Designing a nanobody against a bacterial cytotoxin

A greasy isoleucine, on a helix otherwise rich in lysine and glutamate, was the most distinctive residue of this site. The target was a bacterial cytotoxin, and the site spanned its helical face and a neighboring strand. All structures and binding effects described here were computed, not measured.

Target sequence: MKIVRTDAFKKDFEKLPKTIQEKFEKKIILFISNIKHPSLRVKKMKGHKNRWEASIDMFYRFTFEIHQDFYLFRRIGPHDDVLKRL

Starting nanobody: QVQLVESGGGLVQAGGSLKVSCAASGRPLSIFFMAWFRQAPGKEREFVSGINSNGNSDYADSVKGRFTISRDNTKNTVSLQMDSLKPEDTAVYYCAALGLIRGGGGGDVWQLYWGQGTQVTVSS

In silico complex, binder last:
């Protein structure tokens, strides 16, 4: 299973604190290994066809789509910002 | 393509030390986030330690102060020195490499590579 990033995700990621970027690297390995890992807190976003969120830590999230052969990572950042920008 | 081969696993008594290594071929390790994961029987694979492309390292709370990750870009290896081993450290230890690979047309893809694992057994 591959991971594709949107241009928005790339820009969001570059703005993150370095410590959050490093936490994300650990989370992405867990995500690919087991998307159901409890620490990821994966949730389907209500009211959206194919939008999911996962946790980096208590304050930072990322959103994605699930496709047959890949995940599409859309946004990453503070929880409130990610929910507004989908 | 990247191939990862772990070595150095074995049986050791509690309180002892062991060093596991991961050799990579295909691409330089310096461009990857390199990590060690472990999996005990009946449990999920868990993060142990990682070292990013800048050389900054991180550790799971359960191993801090006992384990040391290092990378040798000349030998294209990453190693995990494990000291003060406990029976709860018994697991298969997996090397992982995460990097951004261009997918053509300017699109980048996160690619994850795993080794086959090396068994570490800590007896009391």
């Amino acid at each position: 299973m591959k991971i594709v990033r949107t241009d928005a995700f790339k820009k969001d990621f570059e703005k993150l604190p370095k410590t959050i970027q490093e936490k994300f690297e650990k989370k992405i390995i867990l995500f690919i290994s087991n998307i159901k890992h409890p620490s990821l807190r994966v949730k389907k976003m209500k009211g959206h066809k194919n939008r999911w969120e996962a946790s980096i830590d208590m304050f930072y999230r990322f959103t994605f789509e699930i496709h047959q052969d890949f995940y599409l990572f859309r946004r990453i950042g503070p929880h409130d910002d990610v929910l507004k920008r989908l | 393509q990247v191939q990862l081969v772990e070595s150095g696993g074995g049986l050791v008594q509690a309180g002892g030390s062991l060093k596991v290594s991961c050799a990579a071929s295909g691409r330089p390790l310096s461009i990857f986030f390199m990590a060690w994961f472990r999996q005990a029987p009946g449990k999920e694979r868990e993060f142990v330690s990682g070292i990013n492309s800048n050389g900054n390292s991180d550790y799971a709370d359960s191993v801090k102060g006992r384990f040391t990750i290092s990378r040798d870009n000349t030998k294209n290896t990453v190693s995990l020195q494990m000291d003060s081993l406990k029976p709860e450290d018994t697991a298969v230890y997996y090397c992982a490499a995460l990097g951004l690979i261009r997918g053509g047309g300017g699109g980048d893809v996160w690619q994850l590579y795993w080794g086959q694992g090396t068994q570490v057994t800590v007896s009391s």

Numbering runs sequentially along each chain, without an antibody scheme. That isoleucine was the target's Ile29, surrounded at the start by the binder's Phe33 in CDR1, Leu98 and Leu112 in CDR3, and framework Phe37 and Trp114. Binder CDR2 faced the target's Glu22 and Lys26, while CDR3 reached Ile3 and Arg5 on the target's strand. Each variant was made from the best design so far, called the working design.

Consider N54D+W110Y. Relative to the starting design, predicted affinity was raised. In CDR2, Asn54 had only grazed the target's Lys18, whereas the negatively charged Asp54 formed a salt bridge with it. In CDR3, Tyr110 kept the tryptophan's backbone hydrogen bond to target Ile3 and its contacts with Ile3, Arg5 and Phe24, and added Ile28. Binder Leu98 also reached target Glu25. Either edit could explain the gain, and both entered the working design.

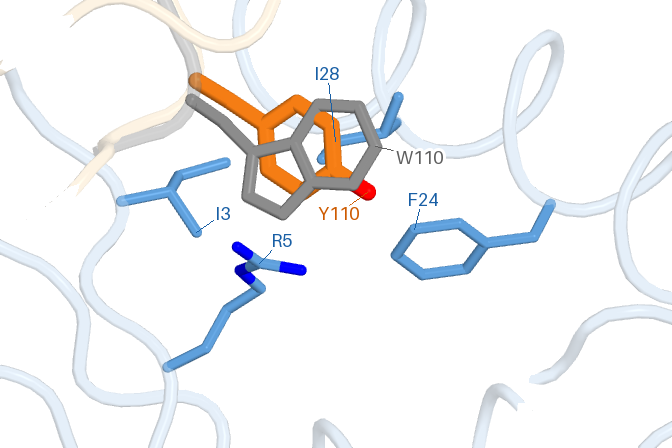
W110Y beside target Ile3, Arg5, Phe24 and Ile28, with the old side chain gray, the new one orange and target residues blue. Dashes in these pictures mark polar contacts in a single prediction; the description keeps to bonds found in a majority of the models.

For N56R+L98V+L100F+V109F, the predicted binding verdict was strongly unfavorable. No reliable pose emerged, so only the old contacts offered clues. Binder Asn56 had brushed target Glu22, while in CDR3 Leu98 had lain against the target's Glu25, Ile28 and Ile29, Leu100 against Arg5, and Val109 against Ile3. Shortening one leucine while adding bulky rings may have spoiled the loop's fit. The variant was dropped.

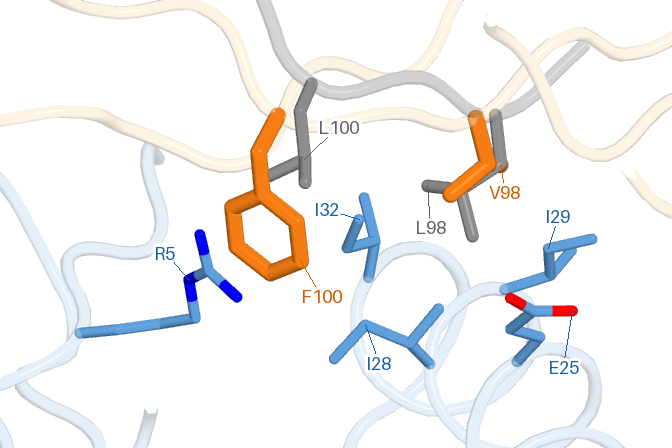
L98V and L100F with target Arg5, Glu25, Ile28, Ile29 and Ile32.

Following D108L+Y110V, predicted affinity fell sharply from that of the working design. The complex could not be placed with confidence. Binder Asp108 had been at the fringe of target Arg5, and leucine removed a charge that could attract it. Valine probably covered much less of the target's Ile3, Phe24 and Ile28 than the tyrosine ring had. Neither edit was kept.

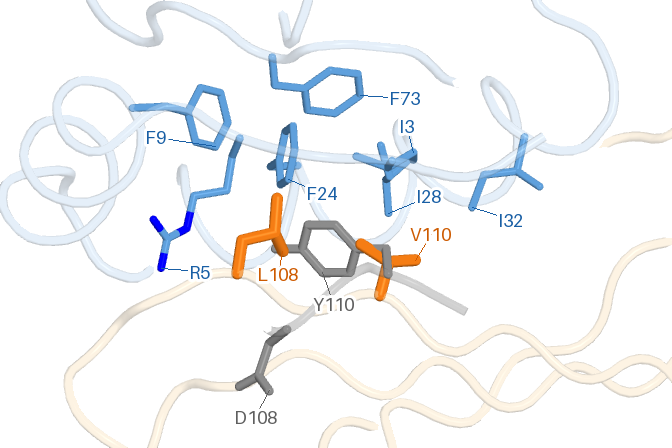
Y110V and D108L with target Ile3, Arg5, Phe9, Phe24, Ile28, Ile32 and Phe73.

The binder carrying G105R roughly matched the working design in predicted binding. Neither glycine nor arginine at this CDR3 position made lasting contact with the target, so the new charge apparently had no partner. Gly105 stayed.

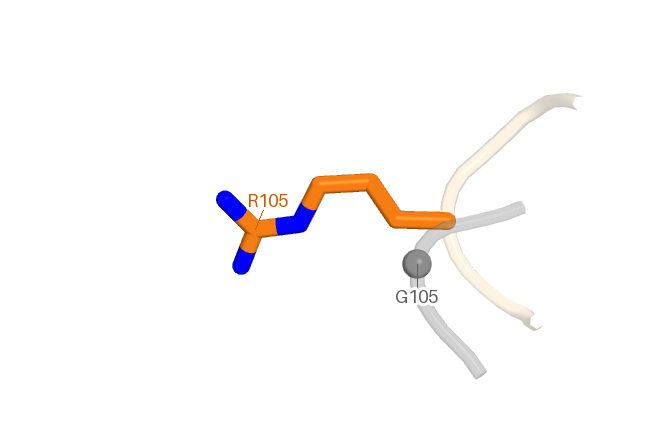
G105R, with no target residue close enough to be drawn.

Consider F33V. Predicted affinity was greatly lowered. Binder Phe33 had rested on the target's Glu25, Lys26 and Ile29, and with valine no dependable pose was found. Even charged residues have hydrocarbon stems that a ring can cover, and valine was probably too short to do so. This lone edit suggested that hydrophobicity without reach was insufficient here, and it was discarded.

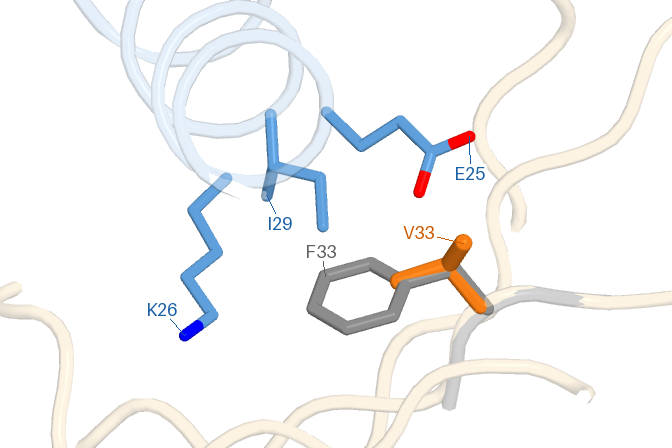
F33V with target Glu25, Lys26 and Ile29.

For F33Y+I101F, the computed verdict was about neutral. Binder Tyr33 held on to the target's Glu25 and Ile29 but lost Lys26, and CDR3 position 101 had no consistent contact before or after. Elsewhere, binder Asp108 gained a salt bridge and a backbone hydrogen bond with target Arg5, without a net benefit. A ring at 33 appeared to preserve the fit, but the working design was unchanged.

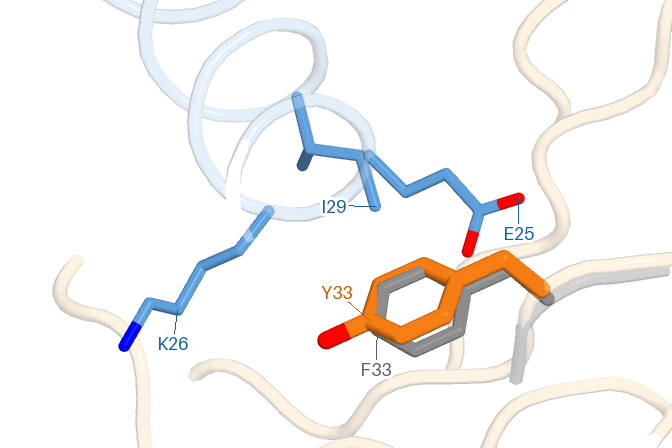
F33Y with target Glu25, Lys26 and Ile29.

After D54E+D58E+L98I+Y110D, expected affinity decreased steeply. The prediction yielded no trustworthy arrangement. The binder's CDR2 aspartates had formed salt bridges with target Lys18 and Lys26, and glutamate changed their reach. Isoleucine altered the shape offered to target Ile28 and Ile29, while Asp110 replaced a ring with a charge beside a largely nonpolar patch. That last edit was a plausible culprit, though it was not isolated. All were set aside.

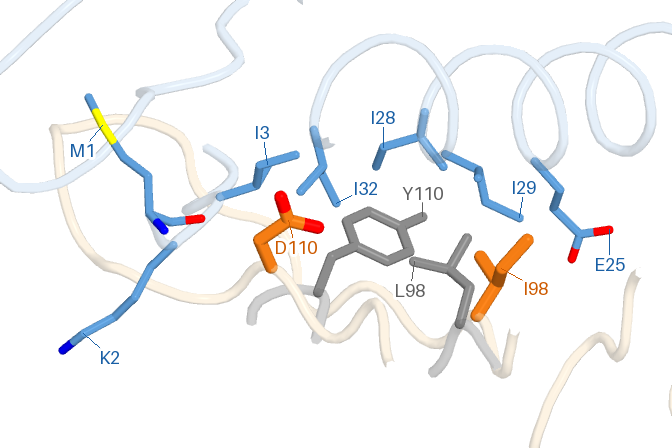
Y110D and L98I, laid onto the earlier design's pose, with target Met1, Lys2, Ile3, Glu25, Ile28, Ile29 and Ile32.

The variant with P28S+F33Y+S53K+N56W was predicted to outperform the working design. This time binder Tyr33 covered the target's Glu25, Lys26 and Ile29 and also met Glu22, hydrogen-bonding to it as phenylalanine's ring cannot. In CDR2, Trp56 lay against target Lys18, where Asn56 had only skimmed Glu22. Binder positions 28 and 53 made no regular contact in either form, and framework Glu44 lost its hydrogen bond to target Asn34. The new aromatic contacts were a likely source of the gain, but F33Y had already appeared in a neutral variant and could not take the credit alone. All four edits were carried forward.

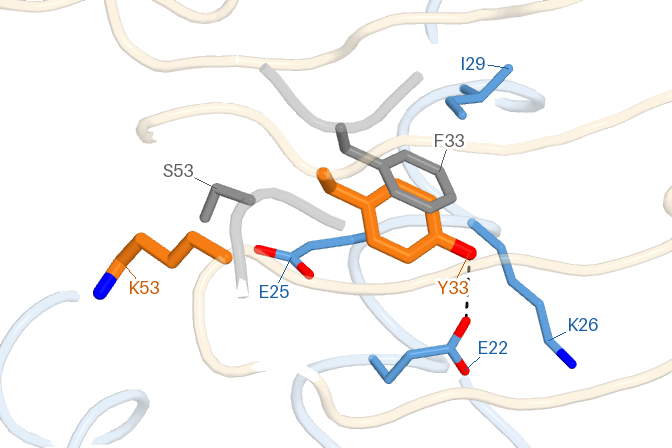
F33Y and S53K with target Glu22, Glu25, Lys26 and Ile29.

Consider Y33E+N52K. Relative to the new working design, predicted affinity was much lower. No convincing pose remained. Binder Glu33 removed the ring and brought a negative charge to a position bordered by the target's Glu22 and Glu25. Lys52 replaced a CDR2 asparagine at the edge of target Lys18 and Glu25, so it could have met repulsion as well as attraction. The pair was rejected.

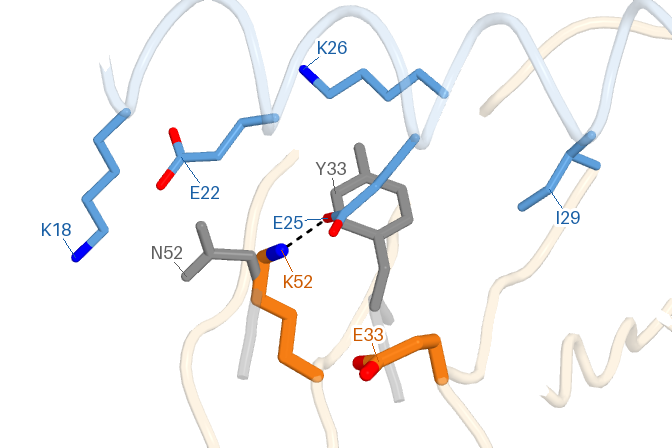
Y33E and N52K with target Lys18, Glu22, Glu25, Lys26 and Ile29.

For L112R, the predicted verdict was unfavorable. Binder Leu112 had nestled against the target's Ile29 and Ile32. Arginine kept Ile32 and hydrogen-bonded to target Ser33, but let go of Ile29, which binder Ala96 now touched. An exposed hydrogen bond competes with water and probably did not repay the lost hydrophobic contact. Leucine was retained.

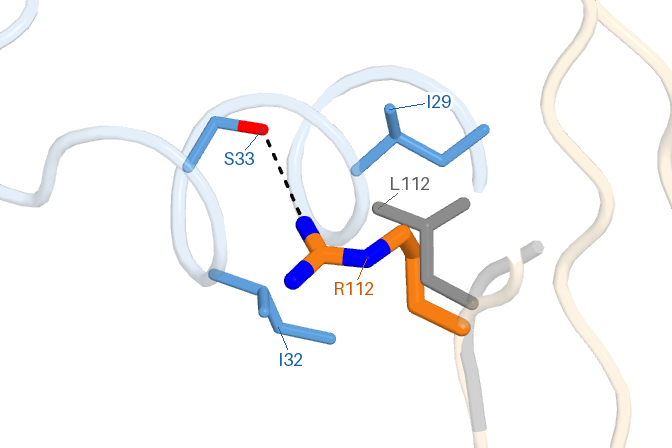
L112R with target Ile29, Ile32 and Ser33.

With L98N+L100Q, computed affinity decreased greatly. Polar contacts did form: binder Asn98 hydrogen-bonded to target Glu25, Gln100 to Arg5, and Asp108 made a salt bridge with Lys10. However, Asn98 lost target Ile28 and left an amide against Ile29. Stripping water from polar groups to bury them beside hydrocarbon is costly, which may explain the result. Both leucines stayed.

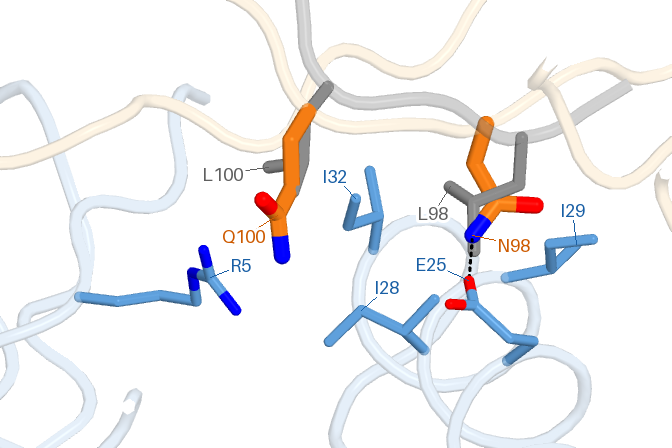
L98N and L100Q with target Arg5, Glu25, Ile28, Ile29 and Ile32.

The binder carrying G50A underperformed the working design in predicted binding. Gly50 in CDR2 had been in marginal contact with target Glu22. Alanine made no stable contact, and binder Leu98 lost target Glu25. The added methyl may have nudged its neighbors, although the contacts did not establish a cause. Glycine was kept.

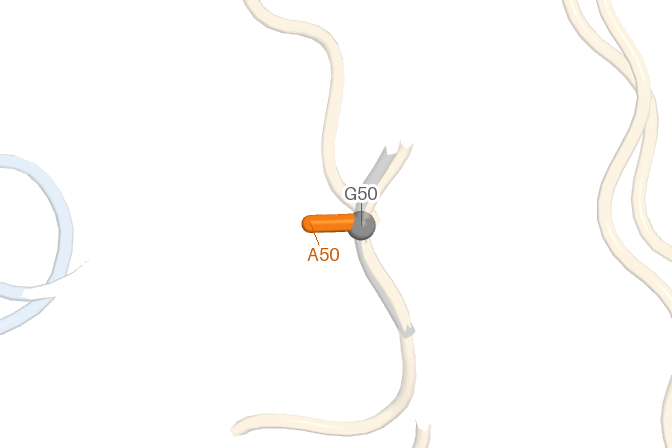
G50A, with the old binder laid onto the new pose and no target residue close enough to be drawn.

Consider I51V+Y110L. Predicted affinity was lowered by a large margin. Binder Leu110 touched target Ile3 and Arg5 and made a backbone hydrogen bond to Ile3, but lost Phe24 and Ile28. In CDR2, Val51 gave up a faint contact with target Glu22. Binder Leu100 also left target Arg5, while Asp108 gained polar links to Arg5 and Lys10. Poorer coverage of the nonpolar patch may have contributed, but an effect of Val51 could not be excluded. Neither edit was adopted.

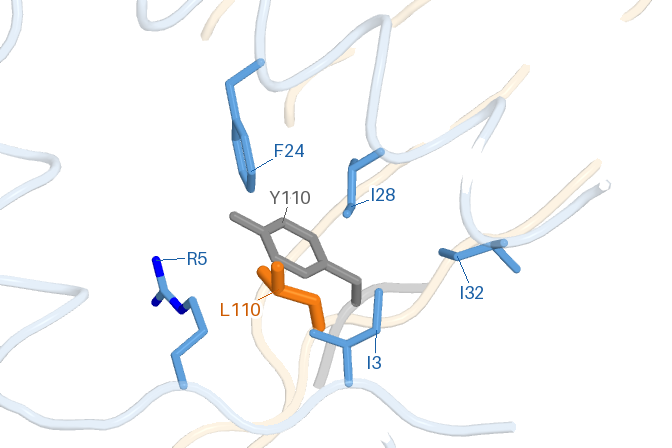
Y110L with target Ile3, Arg5, Phe24, Ile28 and Ile32.

For D58L+Y110L, the predicted verdict was roughly neutral. The pose shifted, and binder Leu110 made only a backbone hydrogen bond to target Ile3. Binder Tyr33 and Leu98 lost target Glu25, and Leu98 also lost Ile28, while Asp108 engaged Arg5. Binder Asp58 had paired with target Lys26 but also sat near the like charge of Glu22, whereas Leu58 had neither interaction and just grazed Ile29. Relief of that repulsion, or the new pose, may have offset the losses, so a ring at 110 was not indispensable in every setting. The working design stood.

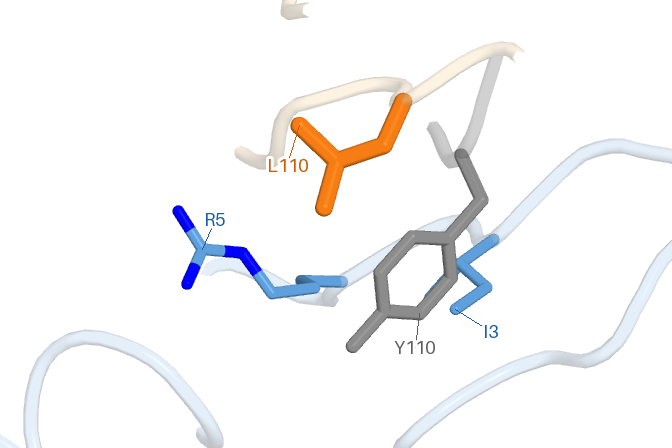
Y110L with target Ile3 and Arg5, the old binder laid onto the new pose.

Following Y33R+G50R+W56D+D58Y, expected affinity dropped heavily. The pose became too uncertain to interpret. The edits removed the binder's rings from the target's Glu22-to-Ile29 stretch and from Lys18, ended the salt bridge to Lys26, and put a long arginine where even alanine had been unfavorable. Any attraction between the arginines and the target's glutamates apparently could not compensate. The variant was abandoned.

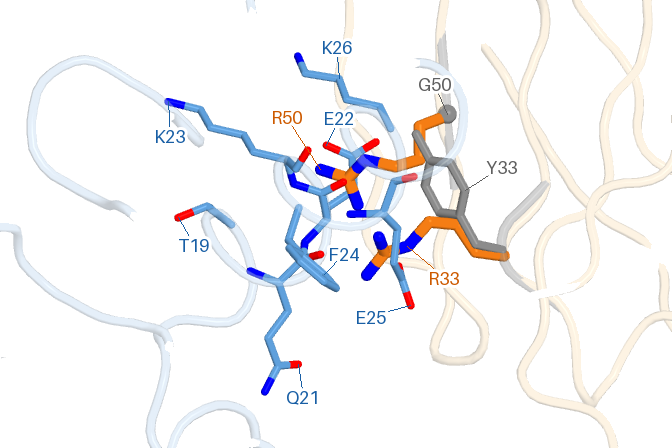
Y33R and G50R, laid onto the earlier design's pose, with target Thr19, Gln21, Glu22, Lys23, Phe24, Glu25 and Lys26.

The variant with D58S was predicted to bind better than the working design. Binder Ser58 gave up the salt bridge with target Lys26 and hydrogen-bonded to Glu22, the residue whose charge had opposed the aspartate. Turning a repulsion into a hydrogen bond appeared to be worth more than the ion pair. The edit was kept.

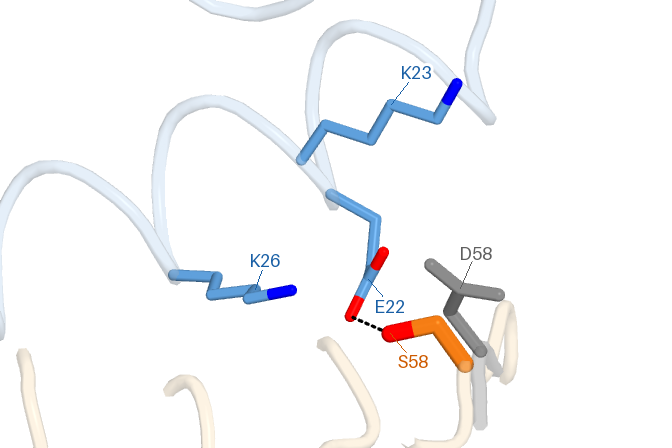
D58S with target Glu22, Lys23 and Lys26.

The best design overall carried P28S+F33Y+S53K+N54D+N56W+D58S+W110Y. It had a confidently modelled interface and was predicted to bind far better than the start.

Final nanobody: QVQLVESGGGLVQAGGSLKVSCAASGRSLSIFYMAWFRQAPGKEREFVSGINKDGWSSYADSVKGRFTISRDNTKNTVSLQMDSLKPEDTAVYYCAALGLIRGGGGGDVYQLYWGQGTQVTVSS

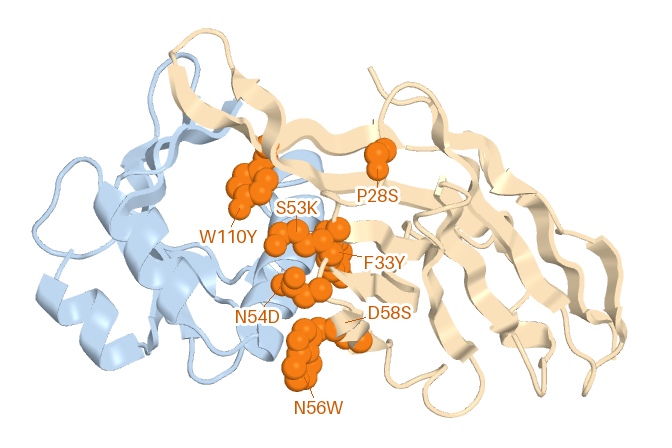
The whole final complex, with the target pale blue, the binder pale orange and side chains that differ from the start as orange spheres.

For this target, the predictions favored hydrophobic cover over Ile28, Ile29 and Ile32, supplied by the binder's Leu98 and Leu112, with framework Phe37 and Trp114 also against Ile29. They favored an aromatic ring at binder position 33 along the helix and, less strictly, one at 110 spanning the target's Ile3, Arg5, Phe24 and Ile28, with binder Leu100 also against Arg5.

At the charged end of the site, target Glu22 was best served by neutral hydrogen-bond donors, the binder's Tyr33 and Ser58. Target Lys18 suited the binder's Asp54 and Trp56, though neither was tested alone. The predictions argued against shrinking the side chain at binder position 33, enlarging Gly50, placing an acid near target Glu22, and trading the central leucines for polar residues, even when that bought new hydrogen bonds.